User: The target is a thioredoxin domain-containing protein from a flowering plant: MGGKTKFSLKQMEGGEEPSWTEEDKSKELQGTGLKLPLNRHGNLKSASSDQKLTLILQSIRSSKTPAVINYGASWCHVCSQILPKFCQFSNNFRRLSFVYADIDECPETTQHIRYTPTFHFFRDGERVDEMLGAGEERLQDRLWLHS

The starting nanobody is: QVQLVESGGGLVQAGGSLRLSCAASGLTSSLIMMAWFRRAPGKEREFVAAIILKSGRTYYADSVKGRFTISRDHAKNTVSLQMNSLRPEDTAVYYCAAEGGGGGLFVDNEDTYDYWGQGTRVTVSA

Co-folded model of the target and the binder:
């Protein structure tokens, strides 16, 4: 079975998307070794630092874009199992902004996260829901509810 | 397999300090997180502190924040609990625990941890 290969998002192309798909994904994914589904709508990003996550949270608050943030960690096996499905859901729920944040890469902005994975759902600039733990059906139901 | 051996327990007067150590042996490269739990006489075992071995991220029970410090040793395979400003209610058997399965992060839940030591007794006298 060989080792896992990092997913390259340069194939999504065009290059005119905000830096949403290129540098941040490769940086956040280095420690995981996961092969991720292709994101088709440009609504998936990852936070590689406290600074980046702070900017993403500020953007969600100011733009009021509906969003879901997946807080995980590279050492968290269930986080690794759900992450491809989270990415696949970004294709199905194209009006939501999907964000992945590794709690070890964002230690200051994620001090309040004590469970991995933790999903936070935002609407109208505010957090409206929280899901603790990994469950594909539960996640899909919450995404539907907040879509 | 992983084996955990605690040391450093003993009798200390209130206000004093102790340092507990936990040495891990066996297939330790698979370990993700190590923690300390404690059980006082007549009580359920409770979470004290945890550390993520790769990143150094730490967690503490509210009752010990600011007084206890969990750390990992560069000599590797050893985690320590520095206990300062000890109180009689800190009297308990202290257990080292380790998690290697990579499940979700529920640091204060006993079921998260796959391996347990035999415990070391700490008595804090008034």
């Amino acid at each position: 079975m060989g080792g896992k290969t990092k997913f390259s998002l340069k194939q999504m192309e065009g290059g005119e998307e905000p830096s949403w798909t290129e540098e941040d994904k490769s940086k956040e994914l280095q420690g995981t070794g996961l092969k991720l589904p292709l994101n088709r709508h440009g609504n998936l990003k990852s936070a590689s630092s406290d600074q980046k996550l702070t900017l993403i949270l500020q953007s969600i608050r100011s733009s009021k874009t509906p969003a879901v943030i997946n807080y995980g960690a590279s050492w968290c096996h269930v986080c690794s199992q759900i992450l491809p499905k989270f990415c696949q859901f970004s294709n199905n729920f194209r009006r939501l902004s999907f964000v992945y944040a590794d709690i070890d890469e964002c230690p200051e902005t994620t001090q309040h996260i004590r469970y991995t994975p933790t999903f936070h759902f935002f609407r109208d600039g505010e957090r409206v829901d929280e899901m603790l733990g990994a469950g594909e059906e539960r996640l899909q139901d919450r995404l539907w509810l907040h879509s | 397999q992983v084996q955990l051996v605690e040391s450093g327990g003993g009798l200390v007067q209130a206000g004093g300090s102790l340092r507990l150590s936990c040495a891990a042996s066996g297939l330790t490269s698979s370990l993700i997180m190590m923690a300390w739990f404690r059980r006082a006489p007549g009580k359920e075992r409770e979470f004290v502190a945890a550390i993520i071995l790769k990143s150094g991220r730490t967690y503490y029970a509210d009752s010990v924040k600011g007084r206890f410090t969990i750390s990992r040793d560069h000599a590797k395979n050893t985690v320590s609990l520095q206990m300062n400003s000890l109180r009689p209610e800190d009297t308990a058997v202290y257990y080292c625990a380790a998690e290697g399965g990579g499940g979700g992060l529920f640091v204060d839940n006993e079921d998260t941890y796959d391996y347990w030591g035999q415990g070391t007794r700490v008595t804090v006298s008034a």

Where do they meet?

Expert: The site is mostly target loops, covering W75, C76 and much of I103 to T116, plus helical H77 and V78. Every structure and outcome here is a computed prediction, not a measurement. Numbering runs sequentially along each chain, and mutations are always the binder's.

User: Binder R57 in CDR2 rests on target I103 and hydrogen-bonds to the backbone there and at T110. G102 in CDR3 pairs backbones with target H77. Does R57K+G102Q strengthen or weaken the complex?

Expert: It is predicted to weaken it, and no reliable pose emerges. Lysine may miss arginine's hydrogen bonds, or the loop may need glycine's flexibility.

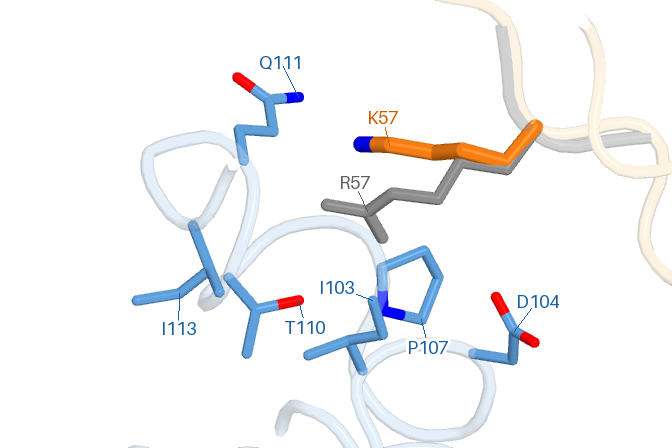
R57K is overlaid on the earlier pose, with the old side chain gray, the new one orange and target residues, including I103 and T110, blue. Only one of the repeated predictions is pictured each time, with dashes for its possible hydrogen bonds; the text goes by what most predictions agree on, which may be fewer bonds.

User: Binder I52 contacts target W75, Y59 grazes target I103, I113 and R114, and F106 lies against target Y115. Verdict on I52P+Y59A+F106P?

Expert: Detrimental, by prediction, with no dependable placement. The prolines may distort CDR2 and CDR3, and two aromatic rings are lost as well.

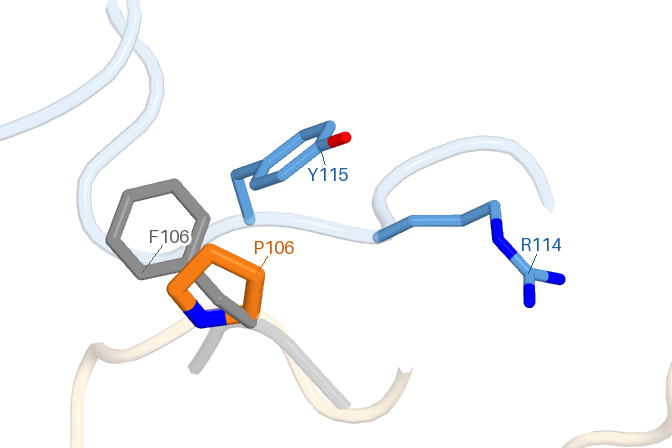
F106P is overlaid on the earlier pose near target R114 and Y115.

User: Binder I32 in CDR1 leans on target W75, while Y59 has only its glancing contacts. Will I32V+Y59Q let the binder engage more strongly?

Expert: No, less strongly in the prediction. The pose is uncertain, though both mutations remove surface that might help packing.

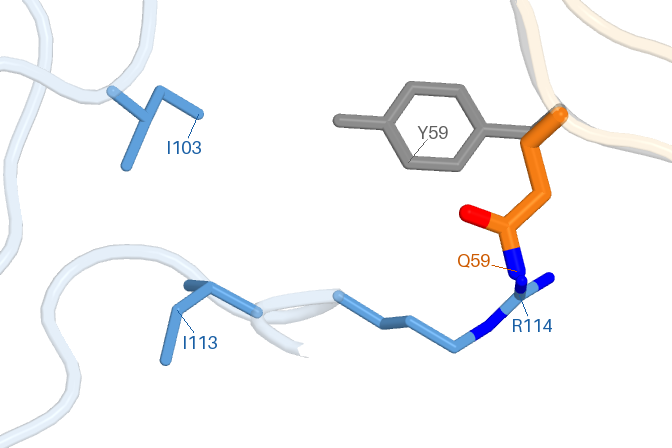
Y59Q is overlaid on the earlier pose near target I103, I113 and R114.

User: Binder L105 nestles among target W75, Y115 and T116, its backbone hydrogen-bonding to the last. R57 holds the target backbone. Would you keep R57K+L105F or drop it?

Expert: Drop it; predicted binding suffers. No clear pose forms. Phenylalanine may crowd leucine's space, but its effect can't be separated from lysine's.

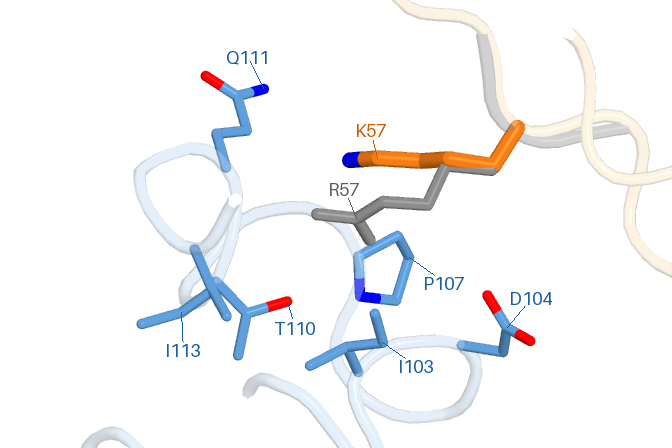
R57K is overlaid on the earlier pose near target I103, P107 and T110.

User: Binder R57 and Y59 both reach target I103, the latter only faintly. Does R57L+Y59W strengthen or weaken the complex?

Expert: It weakens the modelled complex, so the start remains the current lead. The geometry is unresolved, but leucine's side chain cannot hydrogen-bond, and tryptophan may be too bulky.

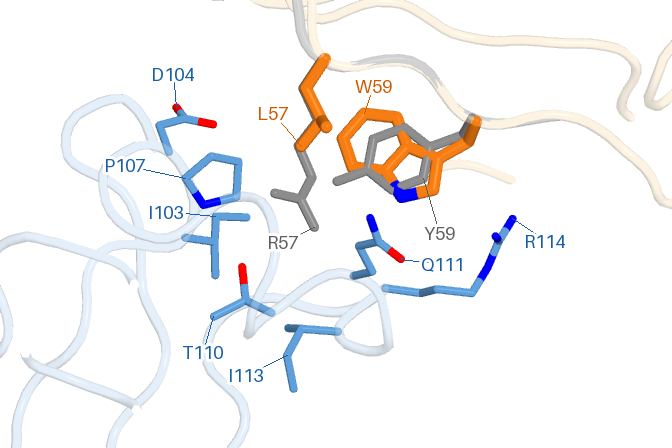
R57L+Y59W is overlaid on the earlier pose near target I103, T110 and R114.

User: Binder S55 touches and hydrogen-bonds to target D104, and F106 meets target Y115. Verdict on S55I+F106W?

Expert: Highly beneficial in the prediction, making this the current lead. I55 gives up the hydrogen bond but stays against target D104, while W106 covers target Y115 and reaches L132 and G133. The broader ring may help, though neither mutation appears alone.

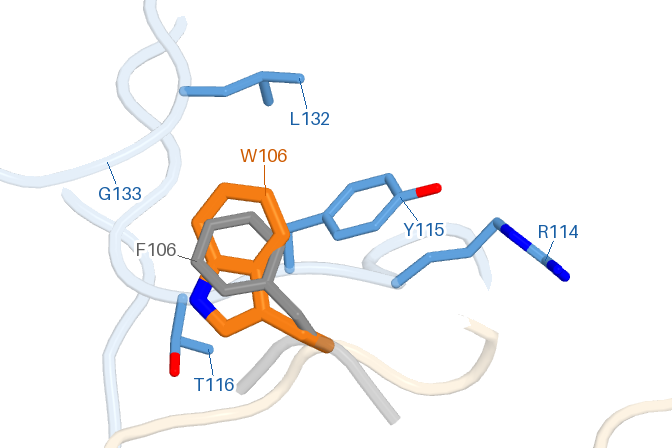
F106W is shown with target Y115, L132 and G133.

User: Binder I55 now sits against target D104, and Y59 bonds to target I113's backbone and leans on target R114. G104 skims target W75, C76 and T116. Will I55V+Y59A+G104S make engagement stronger?

Expert: No, it is predicted to be far weaker, without a trustworthy pose. Alanine cannot make tyrosine's contacts, which is one plausible cause.

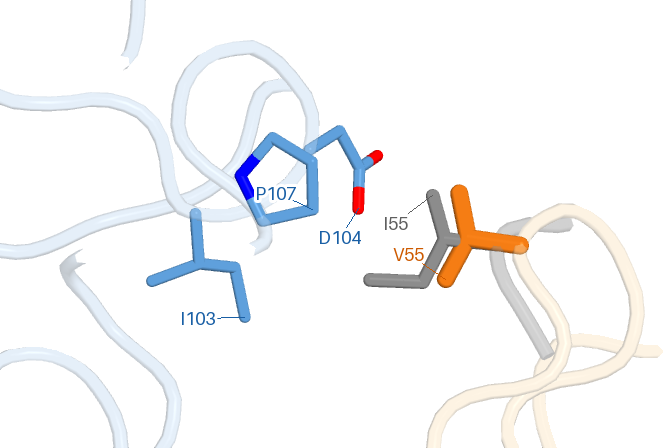
I55V is overlaid on the earlier pose near target I103, D104 and P107.

User: Binder I32 touches target W75, and L105 contacts target W75, R114, Y115 and T116. Keep or drop I32Y+L105I?

Expert: Drop it; computed binding declines. Y32 still meets target W75. I105 retains the backbone bonds but trades target R114 for target I103. Branching nearer the backbone, or the added ring, may worsen the fit.

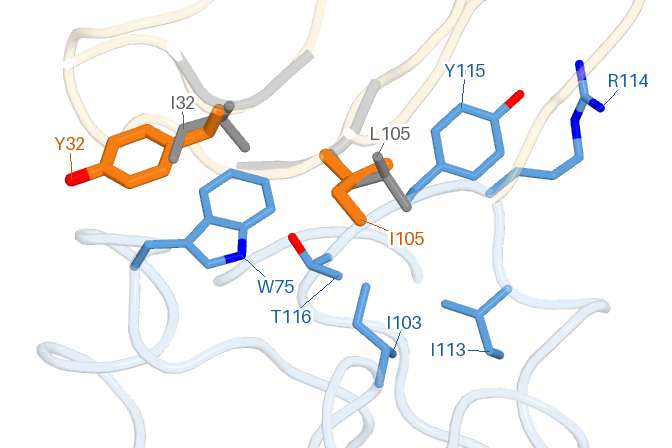
I32Y+L105I is shown with target W75, I103, Y115 and T116.

User: In CDR3, E99 has no stable target contact, while W106 spans target Y115, L132 and G133. Does E99F+W106D strengthen or weaken the complex?

Expert: It is predicted to strengthen it, and this becomes the current lead. F99 settles against target W75, while D106 keeps only target Y115. Binder R57 gains packing with target T110, and binder D108 loses a hydrogen bond to target Y115. The new aromatic contact plausibly outweighs the losses, though the mutations aren't separated.

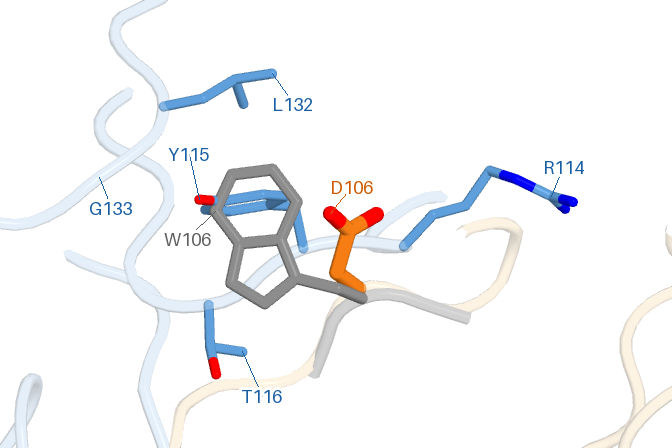
W106D is shown with target Y115, L132 and G133.

User: Binder K54 in CDR2 makes no lasting contact, and D106 rests on target Y115. Verdict on K54Y+D106Q?

Expert: Strongly detrimental, as computed, with no settled pose. The contacts don't explain why, since binder position 106 accommodates quite different side chains.

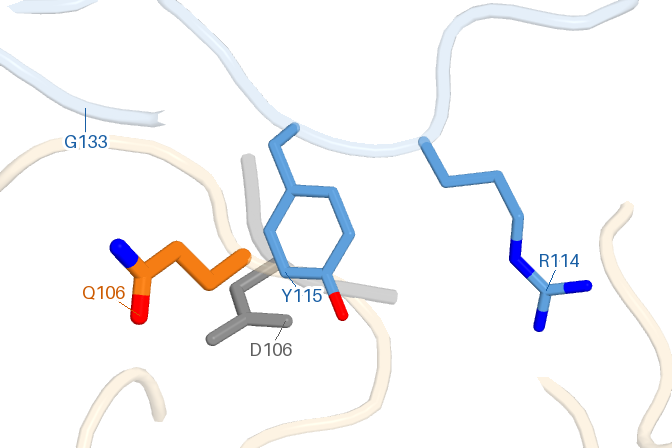
D106Q is shown with target R114, Y115 and G133.

User: Binder S30 has no steady partner, G102 brushes target H77, and L105 sits between target W75 and R114 to T116. Will S30T+G102T+L105F tighten the hold?

Expert: No, the predicted hold is much weaker. Yet T30 stays free, T102 still brushes target H77, and F105 keeps leucine's partners. Strain in CDR3 is possible, but the contacts offer no explanation.

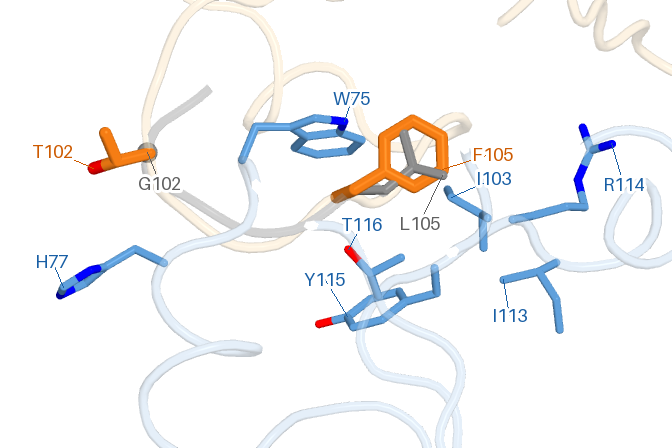
G102T+L105F is shown with target W75, H77, Y115 and T116.

User: Binder R57 lies along target I103, T110 and Q111, hydrogen-bonding to target T110 and P107's backbone. G104 skims the site, and V107 packs and pairs backbones with target R114. Would you keep R57V+G104H+V107Q?

Expert: Drop it; expected binding suffers badly, and the placement is unreliable. Valine lacks arginine's reach, and histidine may not fit where glycine does.

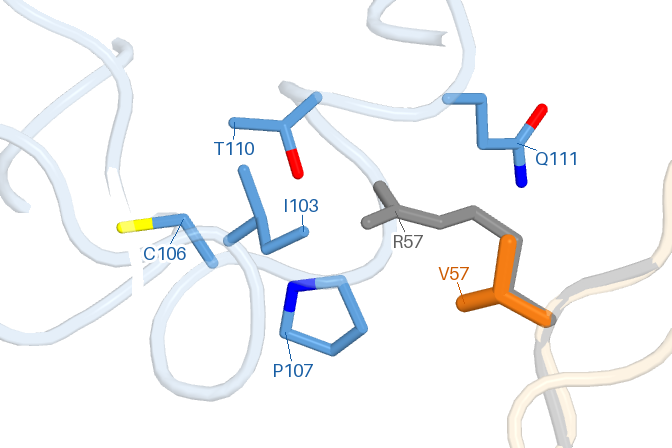
R57V is overlaid on the earlier pose near target I103, P107 and T110.

User: Binder I55 touches target D104 and P107, beside R57's hydrogen bonds to that loop. Does I55S+R57K strengthen or weaken the complex?

Expert: Neither, by prediction, so the current lead stands. S55 hydrogen-bonds to target D104, and K57 rests on target P107 and bonds to target T110. Binder Y60 gains a backbone bond to target R114, while Y59 loses its bond to target I113. These exchanges seem to cancel.

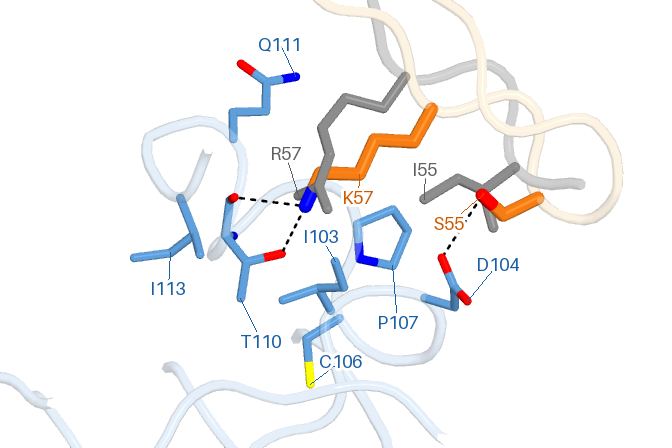
I55S+R57K is shown with target D104, P107 and T110.

User: Binder G104 lightly contacts target W75, C76, V78 and T116, next to L105's backbone bonds with target T116. Verdict on G104N+L105I?

Expert: Very detrimental in the prediction, leaving no credible pose. A new side chain beside a beta-branched residue may keep the loop from lying close.

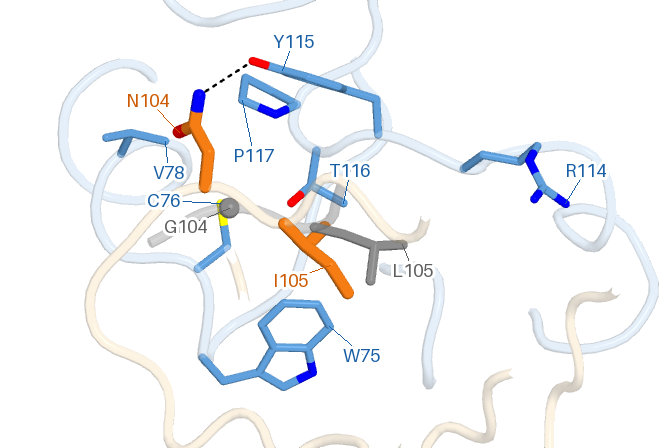
G104N+L105I is overlaid on the earlier pose near target W75, V78 and T116.

User: Binder G103 grazes target W75, C76 and H77, just ahead of G104 and L105 at target T116. Will G103I+G104R+L105F engage the target more strongly?

Expert: No, less strongly, as modelled. Binder I103 pairs backbones with target V78, and R104 packs against and hydrogen-bonds to target Y115. However, F105 loses a hydrogen bond to target T116, and R57 loses packing on target T110. The new contacts may come at the expense of the original fit.

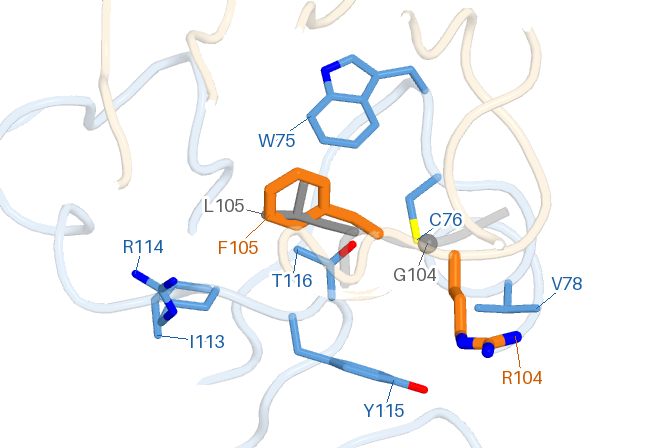
G104R+L105F is shown with target W75, V78, Y115 and T116.

User: Binder R57 holds the loop around target T110, F99 meets target W75, and D108 forms a salt bridge with target R114. Keep or drop R57W+F99L+D108Y?

Expert: Drop it; predicted binding falls sharply, with no convincing pose. Giving up arginine's hydrogen bonds, an aromatic contact and a charge pair together is probably too costly.

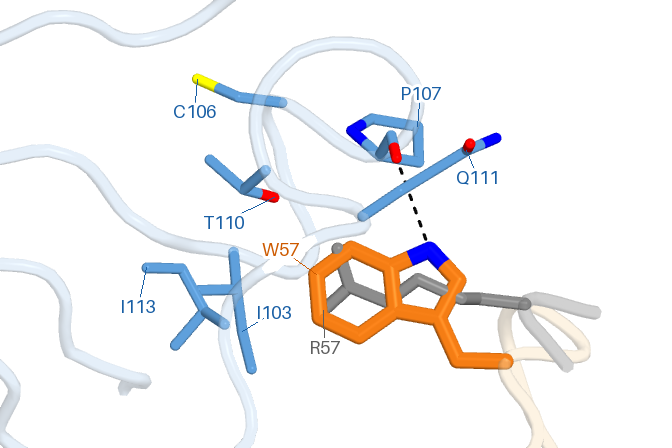
R57W is shown with target I103, P107, T110 and Q111.

User: Binder G101 brushes target W75, where F99 packs, and R57 bonds to target T110. Does R57K+F99N+G101V strengthen or weaken the complex?

Expert: It greatly weakens the predicted complex, whose arrangement is uncertain. Since lysine is tolerated alongside I55S, suspicion falls more on the lost ring or on crowding by valine.

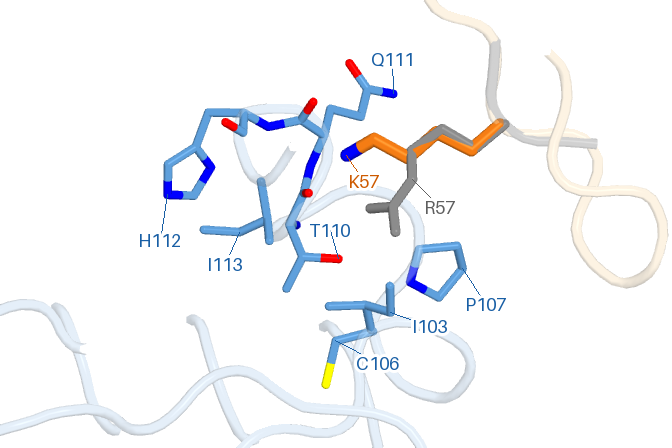
R57K is overlaid on the earlier pose near target P107, T110 and Q111.

User: Binder T112 in CDR3 has no persistent contact, while I55 rests on target D104 and P107, and R57 bonds to target P107 and T110. Verdict on I55S+R57K+T112F?

Expert: Beneficial, by prediction, and it becomes the current lead. S55 hydrogen-bonds to target D104, and K57 bonds to target I103 and T110 while resting on P107. Binder I52 gains contact with target D104 and Y60 with target R114, while Y59 lets go of target I113 and R114. Because I55S+R57K alone is neutral, T112F appears to make the difference. F112 has no steady target contact either, so its effect may be indirect, perhaps through the shape of CDR3.

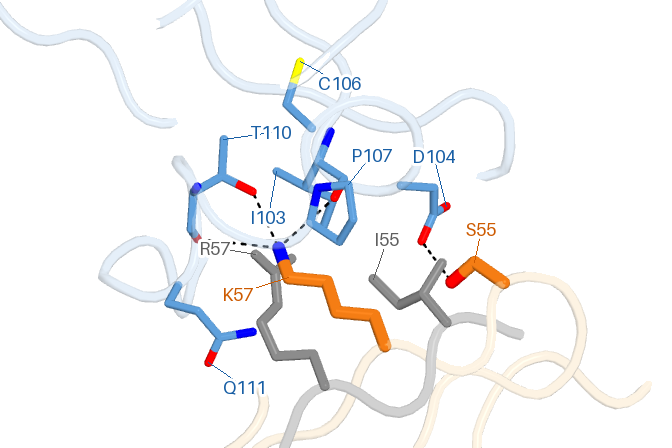
I55S+R57K is shown with target I103, D104, P107 and T110.

User: Which design comes out best overall?

Expert: That one, which differs from the start by R57K+E99F+F106D+T112F. It has a confidently modelled interface and is predicted to bind far better than the start. Its sequence is: QVQLVESGGGLVQAGGSLRLSCAASGLTSSLIMMAWFRRAPGKEREFVAAIILKSGKTYYADSVKGRFTISRDHAKNTVSLQMNSLRPEDTAVYYCAAFGGGGGLDVDNEDFYDYWGQGTRVTVSA

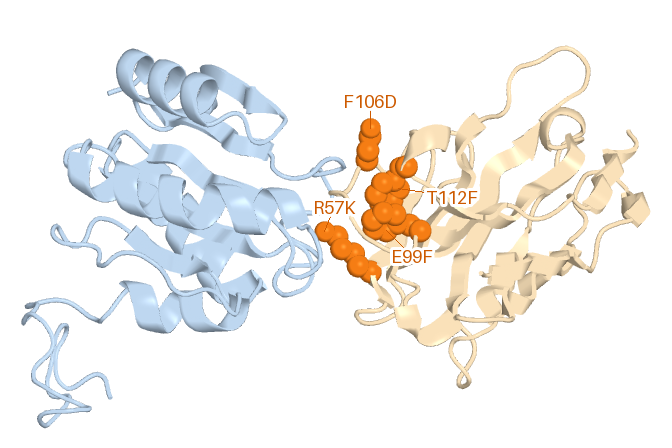
The whole complex shows the target in pale blue and the binder in pale orange, with side chains that differ from the start as orange spheres.

User: What does this target want from a binder?

Expert: The predictions favor hydrophobic cover for target W75, supplied by binder I32, aromatic F99 and L105. They also favor a CDR3 that runs along target R114 to T116, with binder L105 and V107 pairing backbones with it and acidic D108 meeting the arginine. Binder position 106 touches target Y115 but need not be aromatic.

In CDR2, they favor a long, basic hydrogen-bond donor at 57, arginine or lysine, facing the loop around target T110. Lysine fares well only in designs with both S55 and F99. Serine or isoleucine can serve at binder position 55, against target D104, and phenylalanine is favored at 112 in the best design despite lacking a steady contact.

The changes to avoid are replacing binder L105 with isoleucine or phenylalanine, adding side chains to the glycines at 101 to 104, replacing Y59, and putting prolines in the contact loops. Every design with one of these is predicted to bind less well, although each carries other mutations too, so the individual blame remains an inference.